How can a small protein grip a surface that mixes greasy and charged side chains? Covering aromatic rings sheds water, but covering a charge is costly unless it finds a partner. That is the problem posed by this site on a CobQ/CobB/MinD/ParA nucleotide binding domain-containing protein from Bacillota. All structures and binding effects described here are model predictions, not experimental findings.

Target: MKKGADITIITGHFGSGKTEISINLALEARKTNARTSVADLDIVNPYYRARDARNIFEQNGIELIAPAERLAAADLPIVPGDMSRVIYDPAYKLIVDAGGDKDGATALGQFYNDWKEMKPEVLFILNANRPYVSTLEGAVETLQKIEKASRLKITGIINNSNVGSETTIQDVEKGFALGKELSDKLGIPLLYTMVPQHLSAESAGIESESQVKVISRYLKLPWEM

Starting minibinder: SEAEEILEAVLKFLRENPDVRPVDLEYDEEDGKALLYYFLDGDYYAMTFRPGETKFEAYKIDR

Computed backbone of the complex, before any changes:
Amino acid sequence: MKKGADITIITGHFGSGKTEISINLALEARKTNARTSVADLDIVNPYYRARDARNIFEQNGIELIAPAERLAAADLPIVPGDMSRVIYDPAYKLIVDAGGDKDGATALGQFYNDWKEMKPEVLFILNANRPYVSTLEGAVETLQKIEKASRLKITGIINNSNVGSETTIQDVEKGFALGKELSDKLGIPLLYTMVPQHLSAESAGIESESQVKVISRYLKLPWEM
Amino acid sequence: SEAEEILEAVLKFLRENPDVRPVDLEYDEEDGKALLYYFLDGDYYAMTFRPGETKFEAYKIDR
């Protein structure tokens, strides 16, 4: 018997692609569950337009739980009532986009007792092409810092290793290799590898060793208008 | 804000350096700095931006 929603918490270092992953996973879930929601705990992201992410969710019938727009610049938490309503409704798929820094971990901590009860899937998003997580030691340290700050245990690893539009299949394969080392070291399963749309035809080699999901790009960078 | 000030510096750098191909910009609110990730001549770099600074240092990242 389900106690509440099917909950996936997205974590990782900033720059790992958590928000893009959250959008892609929510869109996928919406295909089979009309009650799909995203909770945005990444309170401040000055270089992404929050309006663009909100529009994508609205256009696709995905409920967004986030601070009120005029309160987003204030250091205020998500309204707990909206969160609790979804957490304890077994009809929902809930994706929680958590920041990888201390502010995101603090926001997760607001719901500590709910997580303890619900035992969500907690995903660590790895981008091996970022300085702090490009080595096994750095990735282990980062993952463990997130666990300590959030008081959650990571239950799965997602390889989202990329350099944006310049990503090659070799970048993805490097990320898979590091993700597997991390998985073996910590006993946390490496669940799947994200492959950018422009590489989907080249993913066959990775598919023999890892589940693959194609990631589409929805967020624009400041120089892209 | 500090993030907006930094963005102006980043956009100026990109205008002045048309061969640079930017790929990501992230902001570390705790340290008040941003990292611009970019390619130049096939090499991958990060450049640190801080409010009030007029000179910025880049370092090459192993790909």
């Amino acid at each position: 018997m389900k106690k509440g929603a099917d909950i996936t918490i997205i974590t990782g270092h900033f720059g790992s692609g958590k928000t893009e992953i959250s959008i892609n996973l929510a869109l996928e879930a919406r295909k089979t569950n009309a009650r799909t929601s995203v909770a945005d705990l990444d309170i401040v992201n000055p270089y992404y337009r929050a309006r663009d992410a909100r529009n994508i969710f609205e256009q696709n019938g995905i409920e967004l739980i986030a601070p009120a727009e005029r309160l987003a610049a204030a250091d205020l938490p998500i309204v707990p009532g909206d969160m609790s309503r979804v957490i304890y409704d077994p009809a929902y798929k809930l994706i929680v986009d958590a920041g990888g820094d201390k502010d995101g971990a603090t926001a997760l901590g607001q719901f500590y007792n709910d997580w303890k009860e619900m035992k969500p899937e907690v995903l660590f998003i790895l981008n091996a092409n970022r300085p702090y997580v490009s080595t096994l030691e750095g990735a282990v340290e980062t993952l463990q810092k997130i666990e300590k700050a959030s008081r959650l245990k990571i239950t799965g690893i997602i390889n989202n290793s990329n350099v944006g539009s310049e990503t090659t299949i070799q970048d993805v394969e490097k990320g898979f290799a590091l993700g597997k080392e991390l998985s073996d070291k910590l006993g946390i399963p490496l669940l799947y590898t994200m492959v950018p749309q422009h590489l989907s035809a080249e993913s066959a080699g990775i598919e023999s060793e890892s589940q693959v999901k194609v990631i589409s790009r929805y967020l624009k960078l400041p120089w892209e208008m | 804000s500090e993030a907006e000030e930094i963005l102006e510096a980043v956009l100026k750098f990109l205008r002045e350096n048309p061969d640079v191909r930017p790929v990501d910009l992230e902001y570390d609110e705790e340290d008040g700095k941003a990292l611009l990730y970019y390619f130049l001549d096939g090499d991958y770099y990060a450049m640190t931006f801080r409010p009030g600074e007029t000179k910025f240092e880049a370092y090459k990242i192993d790909r």

Mutations are always in the binder. Each trial modifies the running best, initially the starting design, and is compared with it.

## Trial 1: Position 23

What does Val23Leu do in the first strand?

Prediction: The modelled interaction is about as strong as before. Valine rests on the target's Val163, while the longer leucine reaches Glu166 instead, apparently an even trade. The mutation is not kept.

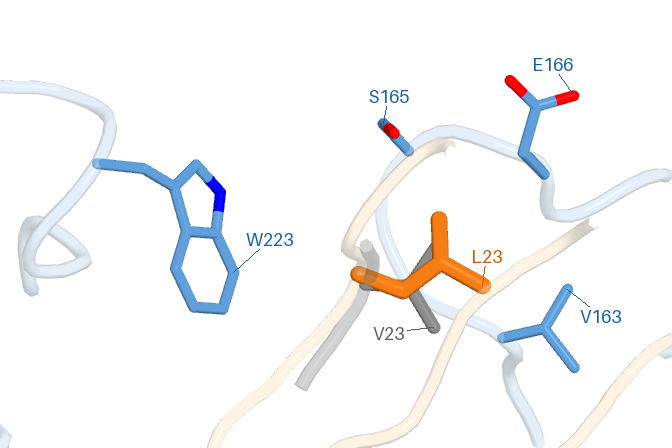
Val23Leu near the target's Val163 and Glu166, with the old side chain gray, the new one orange and target residues blue. Each close-up shows one of several predicted models, with close polar atoms joined by dashes; the text follows the consensus of the predictions, so the two can differ.

## Trial 2: Positions 25 and 27

How does the same strand respond to Leu25Asn/Tyr27Val?

Prediction: The pair is harmless but brings no gain, and is dropped. Asn25 keeps leucine's contact with the target's Trp223 and exchanges Tyr47 for Pro222. Val27 still touches the target's Tyr47 but no longer Pro46. New contacts elsewhere may offset the lost nonpolar surface.

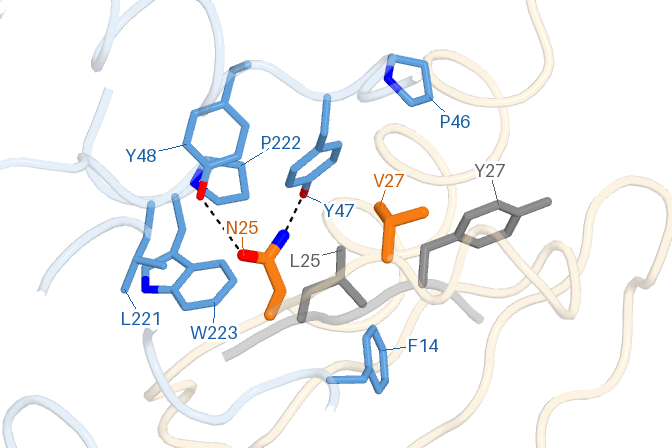
Leu25Asn/Tyr27Val with the target's Pro46, Tyr47, Pro222 and Trp223.

## Trial 3: Positions 28 and 34

What follows from the greasier side chains of Asp28Tyr/Ala34Val?

Prediction: Affinity is expected to stay level. Position 28 still lies against the target's Phe14, and position 34, in the second strand, against Tyr47. The extra bulk finds no new partners, and the running best stands.

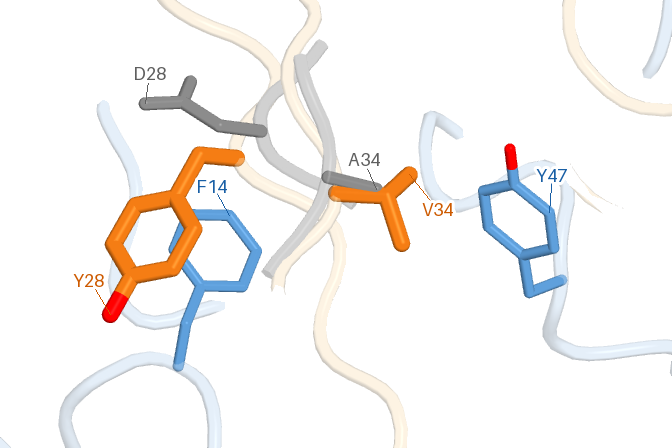
Asp28Tyr/Ala34Val beside the target's Phe14 and Tyr47.

## Trial 4: Positions 24 and 44

What happens with Asp24Met/Tyr44Ser, in the first and third strands?

Prediction: The design scores far below the running best and is discarded. Asp24 forms a salt bridge with the target's Arg130, whereas methionine settles against Leu221. Tyr44 hydrogen-bonds to the target's Arg130 and Asn129 backbone and covers Val163, which serine only grazes. The binder's Glu26 also loses its bridge to Arg130. Stripping that arginine of polar partners probably explains the drop, though neither mutation is tested alone.

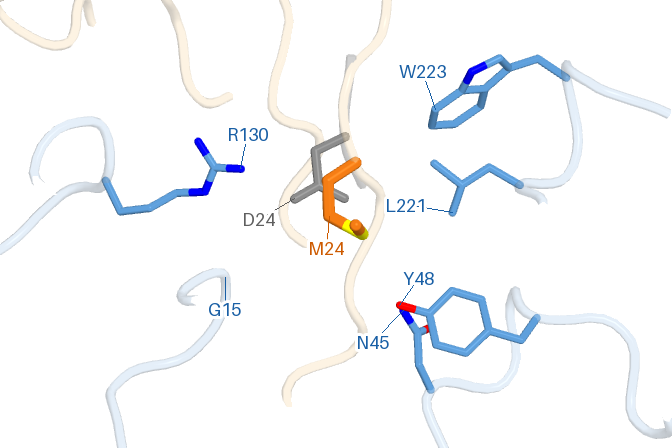
Asp24Met with the target's Tyr48, Arg130 and Leu221.

## Trial 5: Position 39

How does Phe39Arg fare next to an acidic target residue?

Prediction: The mutation is expected to reduce affinity and is rejected. Phenylalanine, in the second strand, covers the target's Val163 and Glu166. Arginine gains a salt bridge and a backbone hydrogen bond with Glu166 but leaves Val163, and the binder's Arg63 loses its own bond to that backbone. The new ion pair seems not to repay these losses.

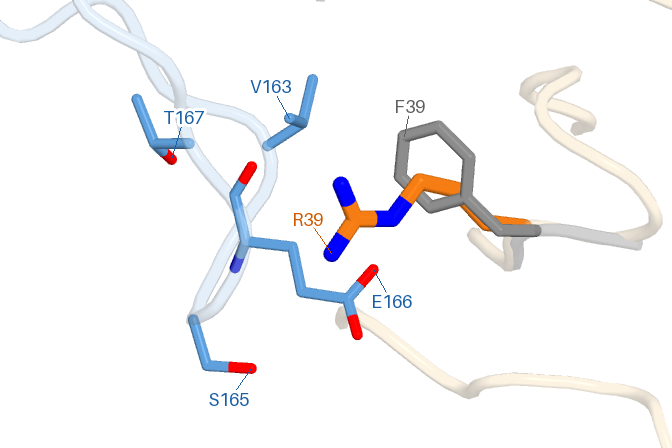
Phe39Arg near the target's Val163 and Glu166.

## Trial 6: Position 28

Does the extra methylene of Asp28Glu matter?

Prediction: The design scores level with the running best, which stays. Either acid leans on the target's Phe14, as tyrosine does in trial 3, suggesting a permissive position.

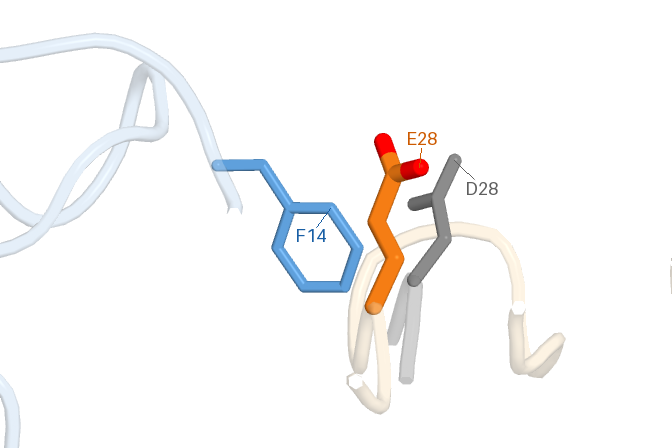
Asp28Glu beside the target's Phe14.

## Trial 7: Positions 12 and 57

What does the added positive charge of Lys12Arg/Glu57Arg do?

Prediction: The modelled interaction is essentially unchanged, and the pair is set aside. These positions, in the helix and fourth strand, make no lasting contact with the target before or after.

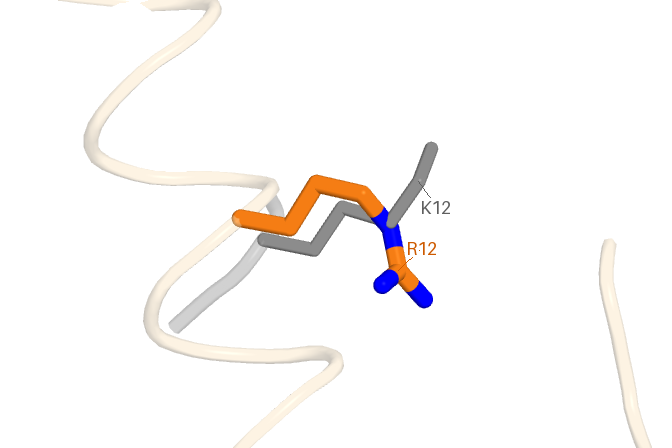
Lys12Arg, with no target residue close enough to draw.

## Trial 8: Position 29

What comes of Glu29Tyr in the loop after the first strand?

Prediction: Little change in affinity is expected, so tyrosine is not adopted. Glutamate sits near the target's like-charged Asp103. Tyrosine removes that repulsion and lies against Ile43 and Pro46, so the contacts do not explain the lack of gain.

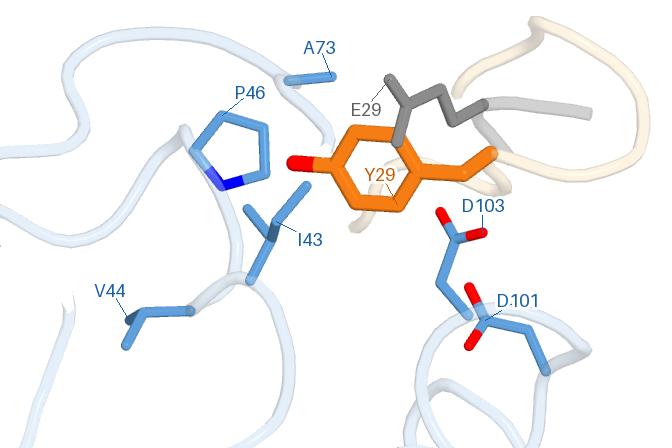
Glu29Tyr with the target's Ile43, Pro46 and Asp103.

## Trial 9: Position 59

How does Tyr59His affect the fourth strand's part in binding?

Prediction: The swap is neutral and is not retained. Tyrosine only brushes the target's Pro131, and histidine has no stable contact, so there is probably little to lose.

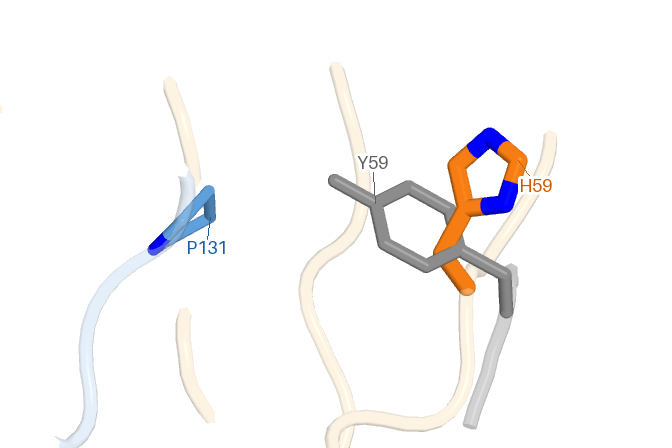
Tyr59His near the target's Pro131.

## Trial 10: Positions 29 and 63

What if Glu29Arg/Arg63Asn puts an arginine in the loop and takes one from the tail?

Prediction: The design scores about the same, leaving the running best in place. Arg29 replaces repulsion with salt bridges to the target's Asp42 and Asp101. Asn63 gives up arginine's bridge to Asp171 and its bond to the Glu166 backbone, and merely skims Lys174. Gain and loss may cancel.

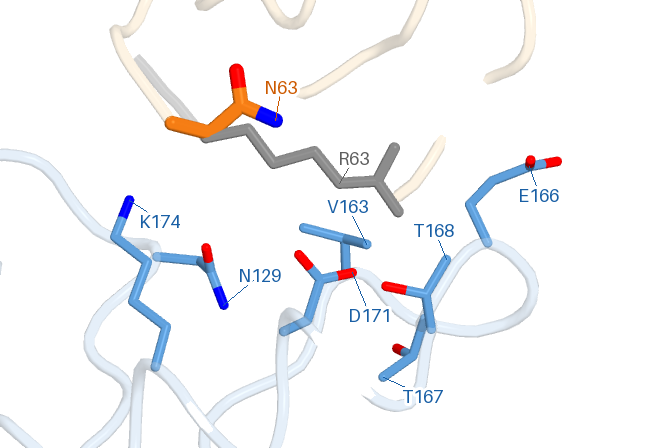
Arg63Asn with the target's Glu166, Asp171 and Lys174.

## Trial 11: Positions 21 and 23

What is the effect of Arg21Lys/Val23Leu?

Prediction: The pair neither helps nor harms and is left behind. Lysine preserves arginine's salt bridge to the target's Glu166, while leucine again shifts from Val163 to Glu166. Either positive side chain seems to serve at position 21.

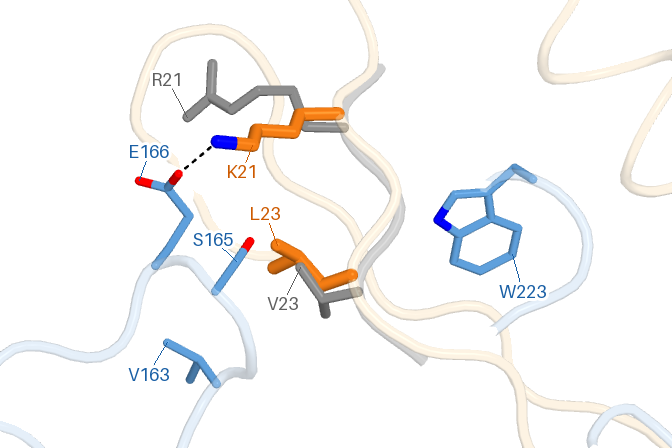
Arg21Lys/Val23Leu near the target's Val163 and Glu166.

## Trial 12: Positions 29 and 34

What do the hydroxyl groups of Glu29Ser/Ala34Ser bring?

Prediction: The modelled interaction gets stronger, and this becomes the running best. Ser29 removes the repulsion with the target's Asp103 and hydrogen-bonds to Asp101. Ser34 keeps alanine's contact with the target's Tyr47 and adds a hydrogen bond to it, while the binder's Ala3 lets go of that tyrosine. Since removing the acid is not enough in trials 8 and 10, the new hydrogen bonds plausibly matter, but the credit cannot be divided between the serines.

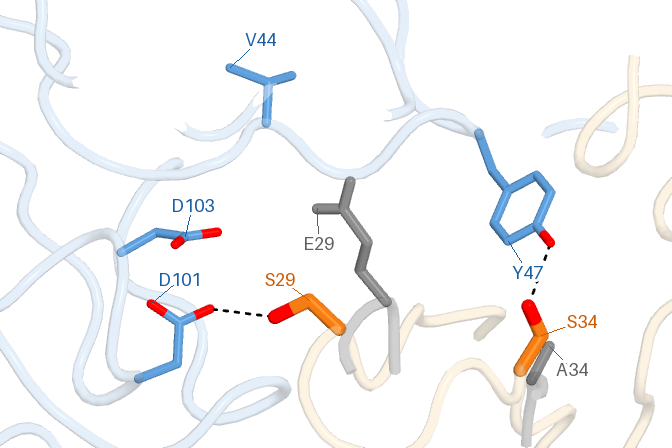
Glu29Ser/Ala34Ser with the target's Tyr47, Asp101 and Asp103.

## Trial 13: Position 6

Does trimming a helix side chain with Ile6Val make a difference?

Prediction: Affinity is expected to hold steady, and isoleucine stays. Both side chains hardly reach the target's Tyr47, so the missing carbon probably contributes little.

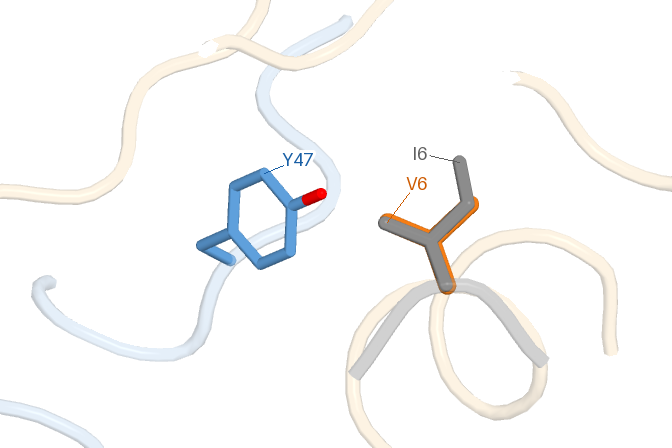
Ile6Val near the target's Tyr47.

## Trial 14: Position 7

What happens when Leu7Lys puts a charge at the next helix position?

Prediction: The design scores above the running best and replaces it. Leucine contacts the target's Pro222, while lysine spans both Pro222 and Tyr47. No salt bridge appears, so the benefit may come from its long hydrocarbon stem lying along the rings while the charged tip stays in water.

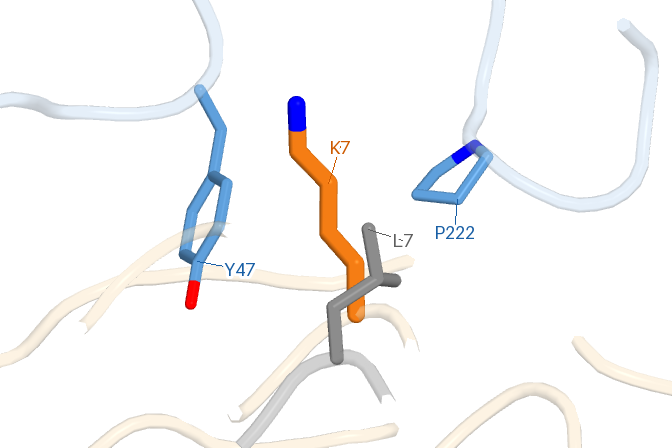
Leu7Lys with the target's Tyr47 and Pro222.

## Trial 15: Positions 21 and 25

How does the first strand take Arg21Lys/Leu25Phe?

Prediction: The pair is harmful and is not carried forward. Lys21 maintains the bridge to the target's Glu166, as in trial 11, which casts suspicion on Phe25 without proving it responsible. The ring keeps the target's Trp223 but trades Tyr47 for Pro222. Asparagine makes the same trade without penalty in trial 2, so bulk is a likelier cause than the lost contact.

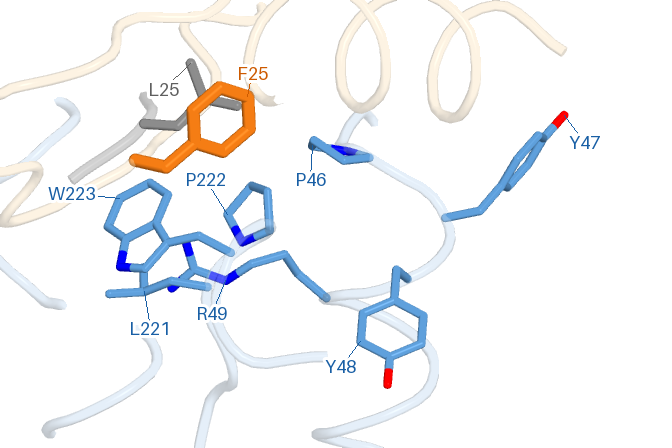
Leu25Phe among the target's Tyr47, Pro222 and Trp223.

## Trial 16: Position 26

What does the charge reversal Glu26Lys do in the first strand?

Prediction: The modelled interaction gets much weaker, and glutamate stays. Glu26 touches the target's Gly15 and forms a salt bridge with Arg130. Lysine lies against Phe14 and Gly15 but cannot pair with an arginine. Losing that bridge and bringing in a like charge probably accounts for the fall.

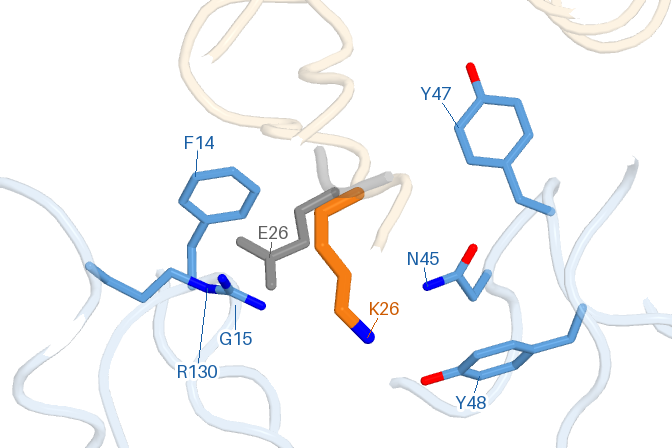
Glu26Lys with the target's Phe14, Gly15 and Arg130.

## What this target wants

The overall best design carries Leu7Lys/Glu29Ser/Ala34Ser. It is predicted to bind far better than the starting design, with a confidently modelled interface.

Final sequence: SEAEEIKEAVLKFLRENPDVRPVDLEYDSEDGKSLLYYFLDGDYYAMTFRPGETKFEAYKIDR

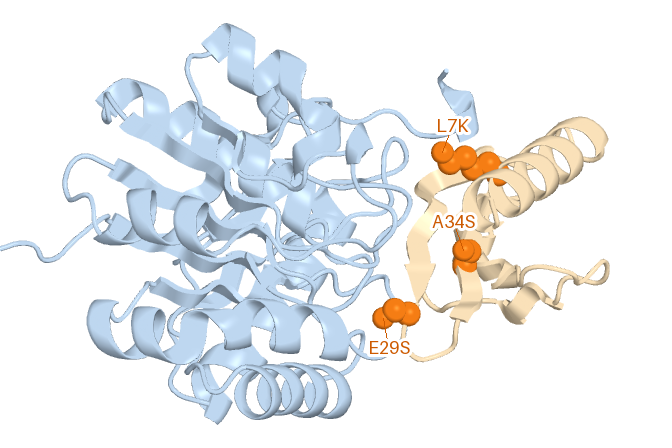
The final complex, with the target pale blue, the binder pale orange and side chains that differ from the start as orange spheres.

The predictions favor surrounding the target's Arg130 with polar partners: acids at binder positions 24 and 26 and a hydrogen-bonding tyrosine at 44. Both of the largest predicted losses disturb this group.

They also favor nonpolar cover. The binder's Val10, Leu11, Leu14, Pro22, Leu25 and Leu36 gather around the target's Trp223, Phe39 covers Val163, and the long Lys7 reaches Tyr47 and Pro222. Small hydroxyl side chains at 29 and 34, tested together, suit the target's Asp101 and Tyr47. Positive residues at 21 and 63 pair with its Glu166 and Asp171, while binder positions 6, 12, 28, 57 and 59 tolerate the substitutions tried.

The predictions argue against lysine at 26, removing Asp24 and Tyr44 together, trading the ring at 39 for arginine and, less certainly, a bulky aromatic at 25.